The binder covers a patch of bacterial uracil-DNA glycosylase made mostly of two loops. One runs from R107 to P110. The other, from H208 to R216, presents the nonpolar P211 and L212 next to H215 and the positively charged R216. Nearby, S187 and K191 sit in a helix. The structures and outcomes here are computational predictions, plausible but not measured in any experiment.

Target sequence: MLSIAPRKNVRTSGSSDTSRPSTAPLTLGPEWTSLLSSEFEKPYFLALQEKVERAYRAGTALPNRADLARAFMIAPADVRVVILGQDPYHTPGVADGLAFSARAGARVPPSLANIFKELRREGFATANDPDLTRFAEQGVLLLNASLSVESGLANSHAEYGWHQFTDAVIKGVSDAAEHVVFLLWGSYARKKAHLIDSTKHLILESAHPSPLSAHRGFFGNNHFARANEYLVAHGRGAIDWR

Starting binder: MKKYTKEELREFLEDFFEKYDKIIDQYVDFYGIENTPETARRLAKQAYRLETGSTDDSDYDWDLVDEVLGL

This is the structural model for those sequences.
């Protein structure tokens, strides 16, 4: 039985700010909310919210709800590098809301192990810690194209509308910031190059770090050193890839 | 998205299976999967999709996969 109460347009003491659209289940800071404001009232986003909320209520969505928006921990203007993933790890206890990253204490996933191998080949003394919060805190946007997934079912939320939202994130960063490095690994991520203004930013493309493809051009790509060279040349400061 | 010719697909599969022993060891260890001919076929297809961006199975020649795999 659906119960409908009249809605008031007037602010009341103790109520949330009703002048801004809800972003739930995403918890976004004011700068991201402002940047992406045109998305939150679109029909696709309202449908996305309903589907993702339903999955979390059922207890089957990953990552944990509190981690859903972790990639957005740094304001858009502070983003220095963007790395695109596809969707969260679908094994419970692994995904932490950041692309390629896994919870502290998890075994290093194979794609991340290859990322660490390339980092070390490039001369960075990177830790063997799968938790990439240390990169995210420095302005590395570790963005999955789908931010949630059904436990045990890879890519299962891809049709919820996430790709339209995360495309808006990529384009929003491209429009609002300057001299950002976009790392596009694998054919899926490389299709996103059209969202990025290459006159403002550096786009670096290679094969995917998965063991299935890393030997075809991920190893030896020099992306982390090249990102730092570009960032330093434009006054953005190097990333500490350790 | 690039569509592979049969000759390009053969070259891709030969390169993939040449390296397969190292690939499968990492996968078995992390994912707990069994190393079977069906696993090899599935992983080769995933590698093809990563390489080409394809989601269309019509270009993928399973008979050629089995030939290169030695089945």
């Amino acid at each position: 039985m659906l119960s409908i109460a009249p809605r008031k347009n007037v602010r009341t003491s103790g109520s949330s700010d009703t002048s801004r659209p809800s972003t739930a289940p995403l918890t976004l800071g004011p700068e991201w909310t402002s940047l992406l404001s045109s998305e939150f009232e679109k029909p696709y986003f309202l449908a996305l919210q309903e589907k993702v909320e339903r999955a979390y209520r059922a207890g089957t969505a990953l990552p944990n709800r509190a981690d859903l928006a972790r990639a957005f921990m740094i304001a858009p203007a502070d983003v220095r590098v963007v790395i695109l993933g596809q969707d969260p790890y679908h094994t419970p206890g692994v995904a932490d809301g950041l692309a390629f990253s896994a919870r502290a204490g998890a075994r290093v996933p194979p794609s991340l192990a290859n990322i660490f191998k390339e980092l070390r080949r490039e001369g960075f003394a990177t830790a063997n810690d799968p938790d990439l919060t240390r990169f995210a805190e420095q302005g590395v946007l570790l963005l999955n194209a789908s931010l949630s997934v059904e436990s045990g079912l890879a890519n299962s939320h891809a049709e919820y509308g996430w790709h339209q939202f995360t495309d808006a994130v990529i384009k929003g960063v491209s429009d609002a910031a300057e001299h950002v490095v976009f790392l596009l690994w694998g054919s899926y991520a490389r299709k996103k190059a059209h969202l990025i203004d290459s006159t403002k930013h550096l786009i670096l493309e290679s094969a995917h770090p998965s063991p299935l493809s890393a030997h075809r051009g991920f190893f030896g790509n020099n992306h982390f050193a090249r990102a730092n060279e570009y960032l330093v040349a434009h006054g953005r400061g190097a990333i500490d890839w350790r | 998205m690039k569509k592979y010719t049969k000759e390009e697909l053969r070259e891709f599969l030969e390169d993939f299976f040449e390296k397969y022993d190292k690939i499968i060891d990492q996968y078995v260890d992390f994912y707990g999967i069994e190393n079977t001919p069906e696993t090899a076929r599935r992983l080769a297809k995933q590698a093809y999709r990563l390489e080409t961006g394809s989601t269309d199975d019509s270009d993928y020649d399973w008979d050629l996969v089995d030939e290169v795999l030695g089945l």

The binder is a 71-residue minibinder, so any higher residue number belongs to the target. It meets the target mainly through two helices. Each variant is made from the best design so far and compared with it.

What does K19L/Q46L do to the starting design?

Result: The modelled interaction gets weaker. In the binder's first helix, L19 rests against target H215 as the lysine did. In the second, L46 packs against target L212, which the glutamine only grazed. These contacts do not explain the loss, and both changes are dropped.

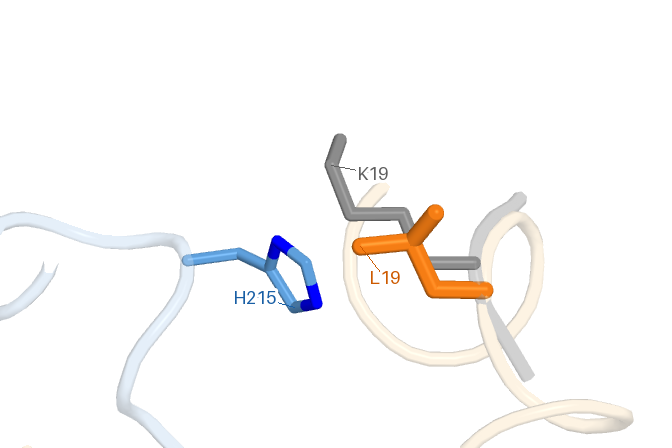
K19L beside target H215, with the old side chain in gray, the new one in orange and target residues in blue. Here and below, any dashes link polar atoms that lie close in one sampled model; only those that persist from model to model count as bonds in the text.

How does Y4R/D15Q fare?

Result: By the model, this variant is less likely to bind. D15, in the first helix, forms a salt bridge with target R216, whereas neutral Q15 offers only a hydrogen bond. Loop position 4 loses its faint contact with R216, and binder E51 stops packing against that arginine. Losing the charge pair is a plausible cause, though Y4R may contribute. The starting design stays.

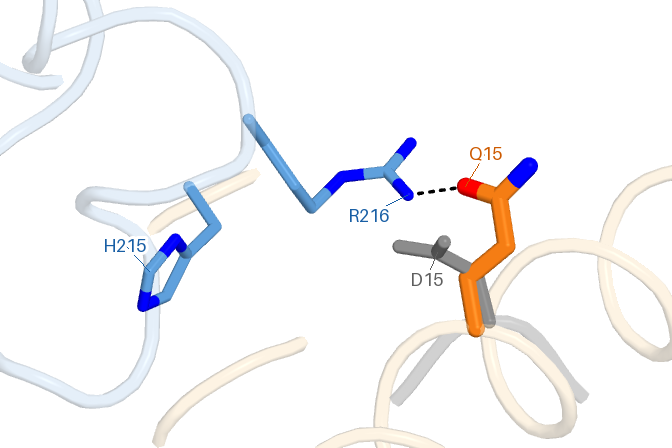
D15Q with target H215 and R216.

What happens with Y27M/F30W, both in the first helix?

Result: The predicted interaction is about the same. M27 lies against target P211 and L212, as the tyrosine did. W30 covers target R107 through P110 like the phenylalanine, but without the backbone hydrogen bond to R107. These large, mainly nonpolar replacements seem to preserve the packing. With no gain, they are not kept.

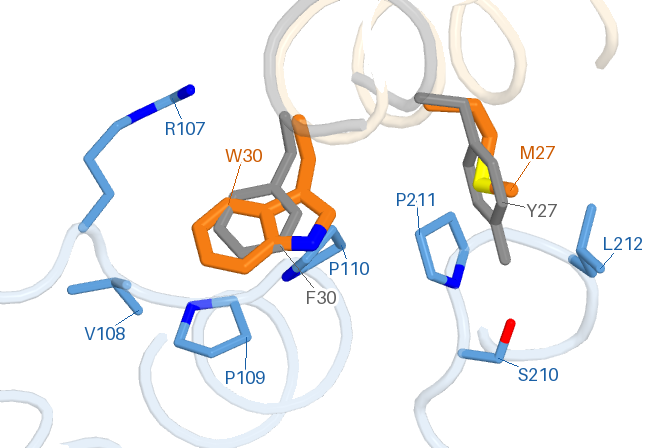
F30W and Y27M against target R107 to P110 and S210 to L212.

What follows from Y4I/E51I?

Result: The variant is far less likely to bind, by the model, which cannot place it reliably on the target. Y4 only brushes target R216, but E51, in the second helix, forms a salt bridge with it and a backbone hydrogen bond with target S187. Isoleucine cannot pair with a charge, making E51I the likelier culprit. Neither change is retained.

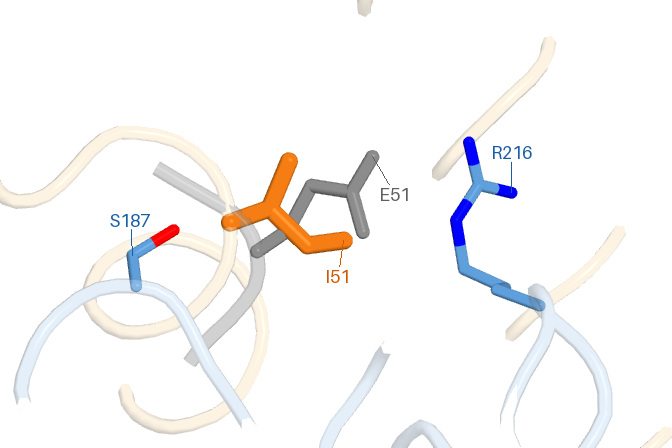
E51I near target S187 and R216, with the variant laid onto the earlier design's pose.

How does the binder respond to D29K/Y31R in its first helix?

Result: The modelled interaction becomes much weaker, and no dependable bound arrangement emerges. D29 makes a salt bridge and a backbone hydrogen bond with target R107, while Y31 just grazes target P110. The changes remove the acid and put two positive charges near an arginine, which probably repels them. The variant is discarded.

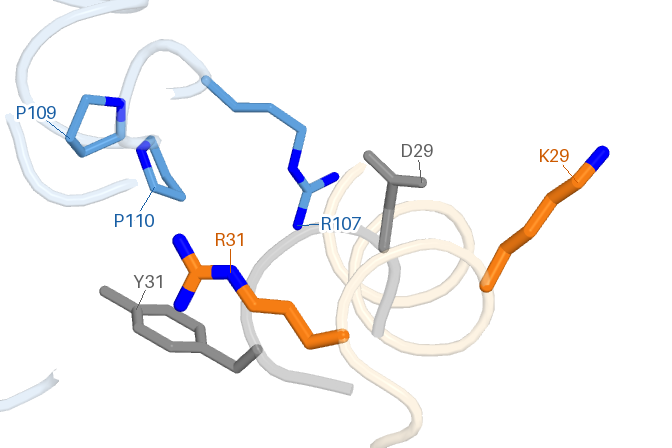
D29K and Y31R near target R107, P109 and P110, overlaid on the earlier design's pose.

What is the effect of D15Q/Y27W/F30L?

Result: Binding is far less likely, by the model, and the binder's position is uncertain. Q15 again gives up the charge that pairs with target R216. Tryptophan may crowd target P211 and L212, and leucine lacks the flat ring that covers R107 through P110. The three effects cannot be separated, and the starting design remains the best so far.

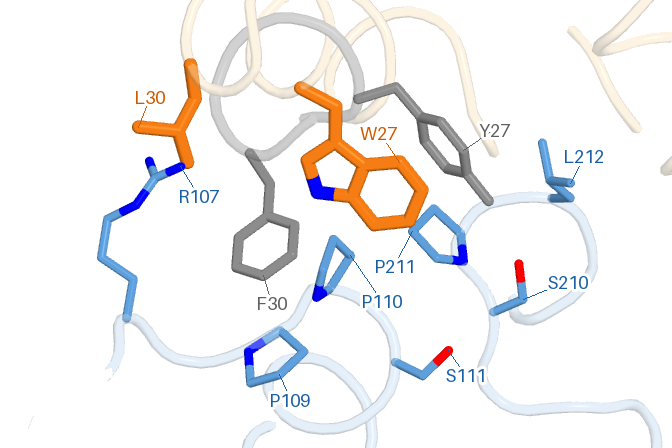
F30L and Y27W near target R107, P109 to S111 and S210 to L212, overlaid on the earlier design's pose.

What about F30D/A47E?

Result: The modelled interaction weakens sharply, leaving no trustworthy placement. F30 packs along the target's proline-rich loop, and A47, in the second helix, sits against target L212. Putting acids at these largely nonpolar contacts probably sacrifices packing and buries charge, even with target R107 nearby. Both changes are rejected.

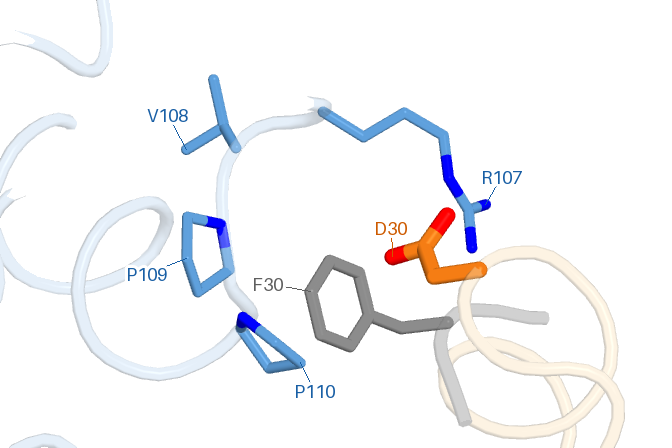
F30D beside target R107 to P110, overlaid on the earlier design's pose.

Where does K19F/Q46A lead?

Result: This variant is more likely to bind, by the model. F19 takes over the packing against target H215, A46 only skims target L212, and binder E51 keeps its salt bridge with R216 while no longer packing on it. An aromatic ring may suit the histidine better than lysine or leucine does, although the smaller residue at 46 could also matter. This becomes the best design so far.

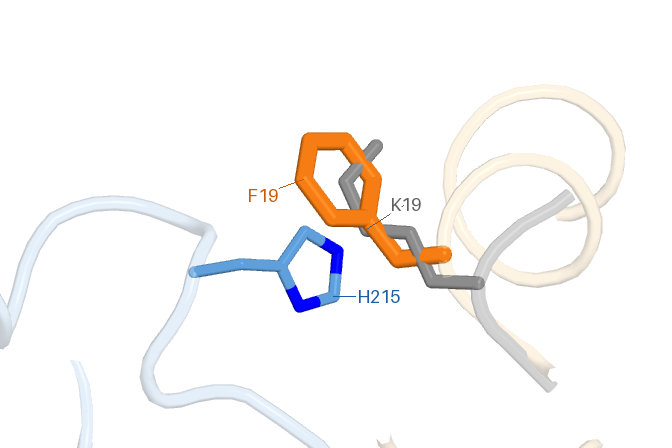
K19F beside target H215.

How does F30W/E51L compare with that design?

Result: The modelled interaction gets much weaker, with no reliable docked position. Tryptophan at 30 was tolerated alongside Y27M, so suspicion falls on E51L, which removes an acid paired with target R216. That fits the earlier result with isoleucine at 51. Neither change is carried forward.

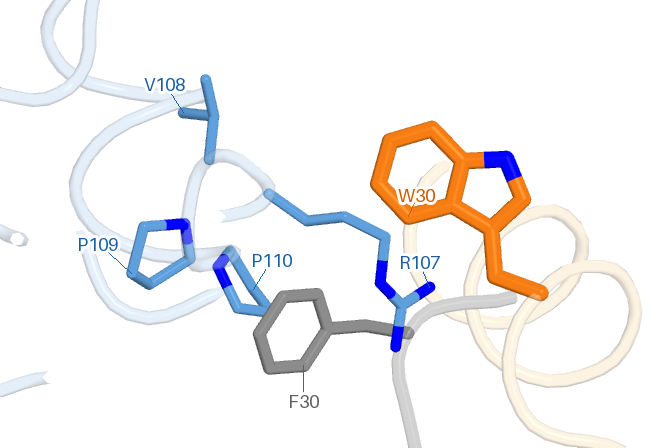
F30W beside target R107 to P110, overlaid on the earlier design's pose.

What comes of D15E/F30Y?

Result: The modelled interaction gets stronger. E15 keeps the salt bridge with target R216 and packs against both H215 and R216, in place of the aspartate's hydrogen bond to H215. Y30 preserves the phenylalanine's packing and backbone hydrogen bond at the R107 loop. The longer acid may fit better, but the tyrosine could share the credit. Both changes join the best design so far.

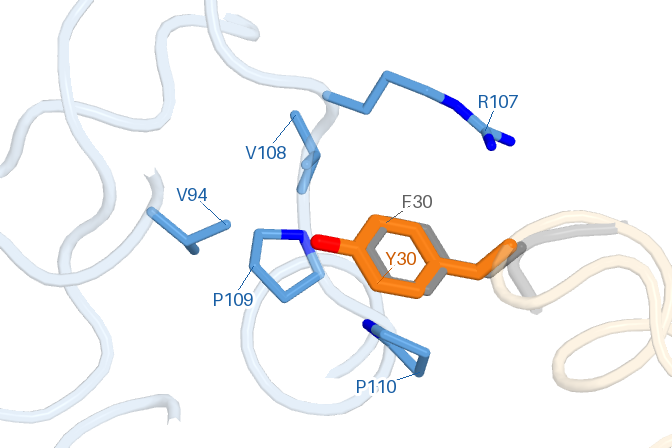
F30Y with target V94 and R107 to P110.

What does F19S/L43V do?

Result: By the model, the variant is much less likely to bind. S19 has no lasting contact with the target, where phenylalanine lay against H215. In the second helix, V43 hardly reaches target L212, against which the leucine packed. Both side chains appear too short to fill the space, and the changes are dropped.

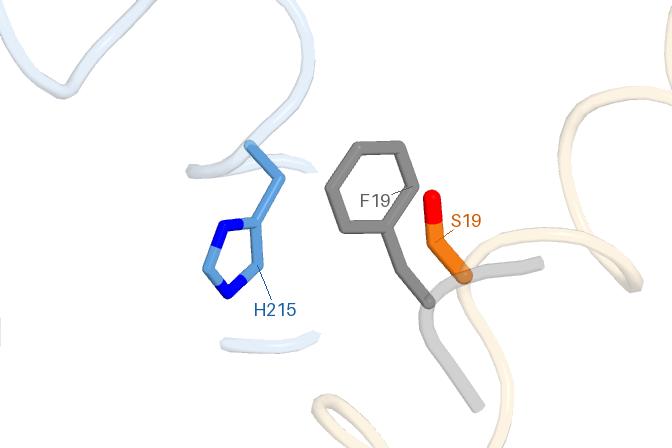
F19S near target H215.

How does I23H/Y30R turn out?

Result: The modelled interaction is far weaker, and the bound arrangement is unresolved. I23, in the first helix, packs against target P211, and histidine is a more polar partner for that proline. R30 replaces the aromatic ring with a positive charge beside target R107. Either could disrupt the fit, and neither is kept.

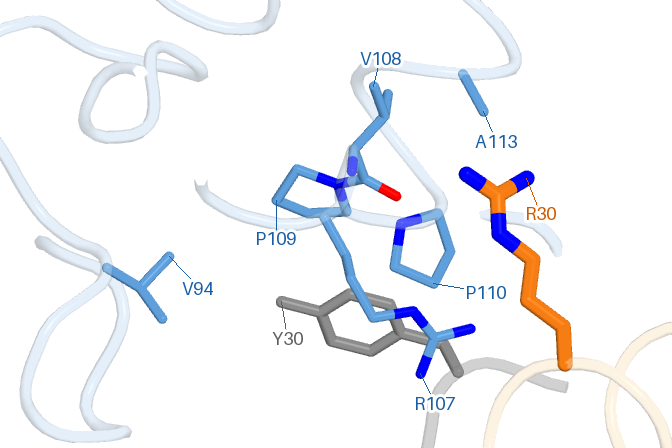
Y30R near target V94, R107 to P110 and A113, overlaid on the earlier design's pose.

What happens with E15L/Y27E/Y30I?

Result: Predicted binding becomes far less likely, with no convincing placement. L15 cannot form the salt bridge with target R216, E27 brings charge to nonpolar P211 and L212, and I30 removes the ring from the R107 loop. Each looks like a poor match, though their shares are unknown. The best design so far is unchanged.

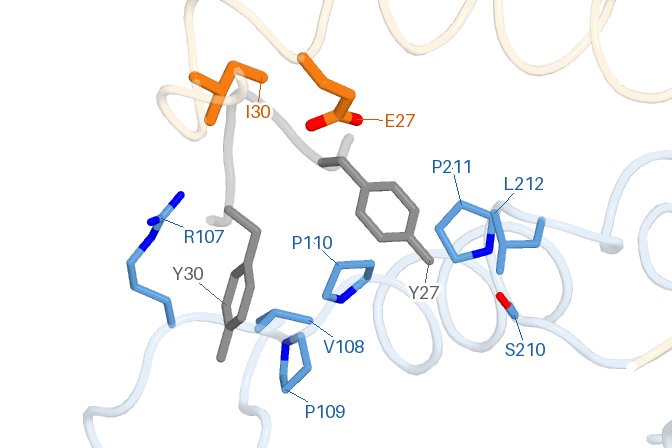
Y30I and Y27E near target R107 to P110 and S210 to L212, overlaid on the earlier design's pose.

What is the outcome of L13F/Q26M/T52I?

Result: The variant is more likely to bind, by the model. In the first helix, M26 gives up the glutamine's hydrogen bond to target N114 and packs against P110 as well as P211. In the second, T52 only grazed target S187, whereas I52 and neighboring G53 now make backbone hydrogen bonds with target K191. Binder Y30 loses its backbone hydrogen bond to R107, and position 13 has no stable target contact before or after. Methionine's nonpolar fit against both prolines may help, but no change is tested alone. All three are carried forward.

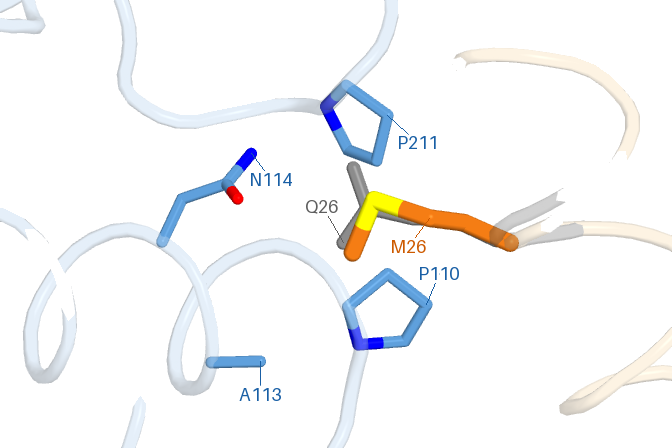
Q26M with target P110, A113, N114 and P211.

How does Y27Q/A47M fare?

Result: The modelled interaction weakens greatly. Q27 scarcely meets target P211 and L212, which the tyrosine covered. M47 reaches R216 as well as L212, while binder L50 shifts its packing from H208 to L212 and E15 loses its packing on H215. The polar glutamine probably leaves a gap, and the bulkier residue at 47 may displace its neighbors. The variant is set aside.

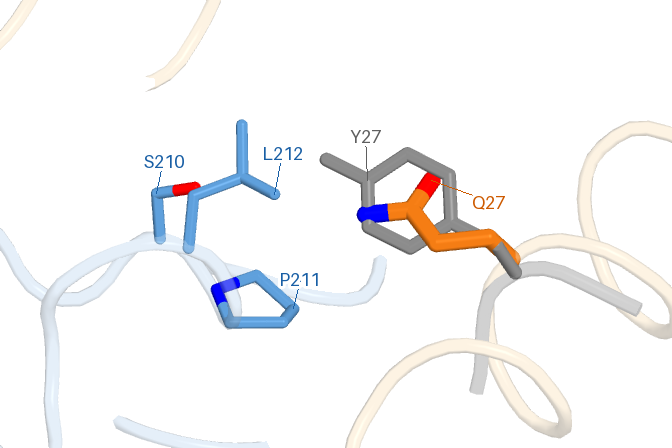
Y27Q beside target S210, P211 and L212.

The best design overall carries L13F/D15E/K19F/Q26M/F30Y/Q46A/T52I. By the model, it is far more likely to bind than the starting design, and its interface is predicted with confidence.

Final binder: MKKYTKEELREFFEEFFEFYDKIIDMYVDYYGIENTPETARRLAKAAYRLEIGSTDDSDYDWDLVDEVLGL

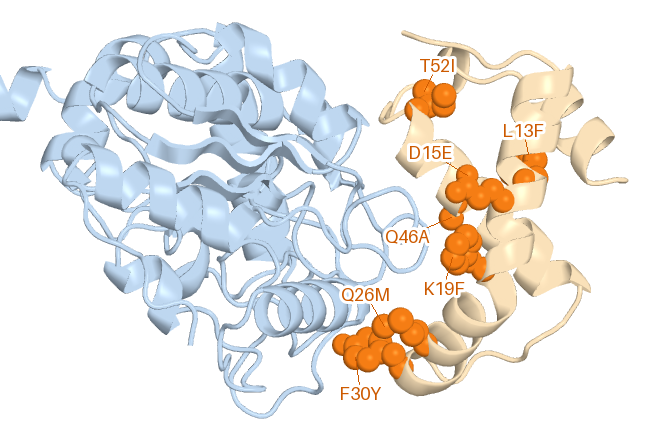
The final complex, with the target in pale blue, the binder in pale orange and side chains that differ from the start as orange spheres.

The predictions favor a nonpolar center flanked by acids. Binder F16, I23, Y27, L43 and A47 gather around target L212, with Y27 also on P211 and M26 against both P110 and P211. Position 27 appears to suit tyrosine or methionine, 43 a full-length leucine, and 47 a small side chain. Aromatic rings are favored at 19, against target H215, and at 30, along R107 through P110. At the edges, binder E15 and E51 pair with target R216 and D29 with R107, while I52 and G53 make backbone hydrogen bonds with K191.

Because the changes came in groups, these preferences are inferences. The predictions argue against removing those acids, placing positive charge near target R107, putting polar or charged groups against P211 and L212, and shrinking the side chains that reach H215 and L212 from binder positions 19 and 43.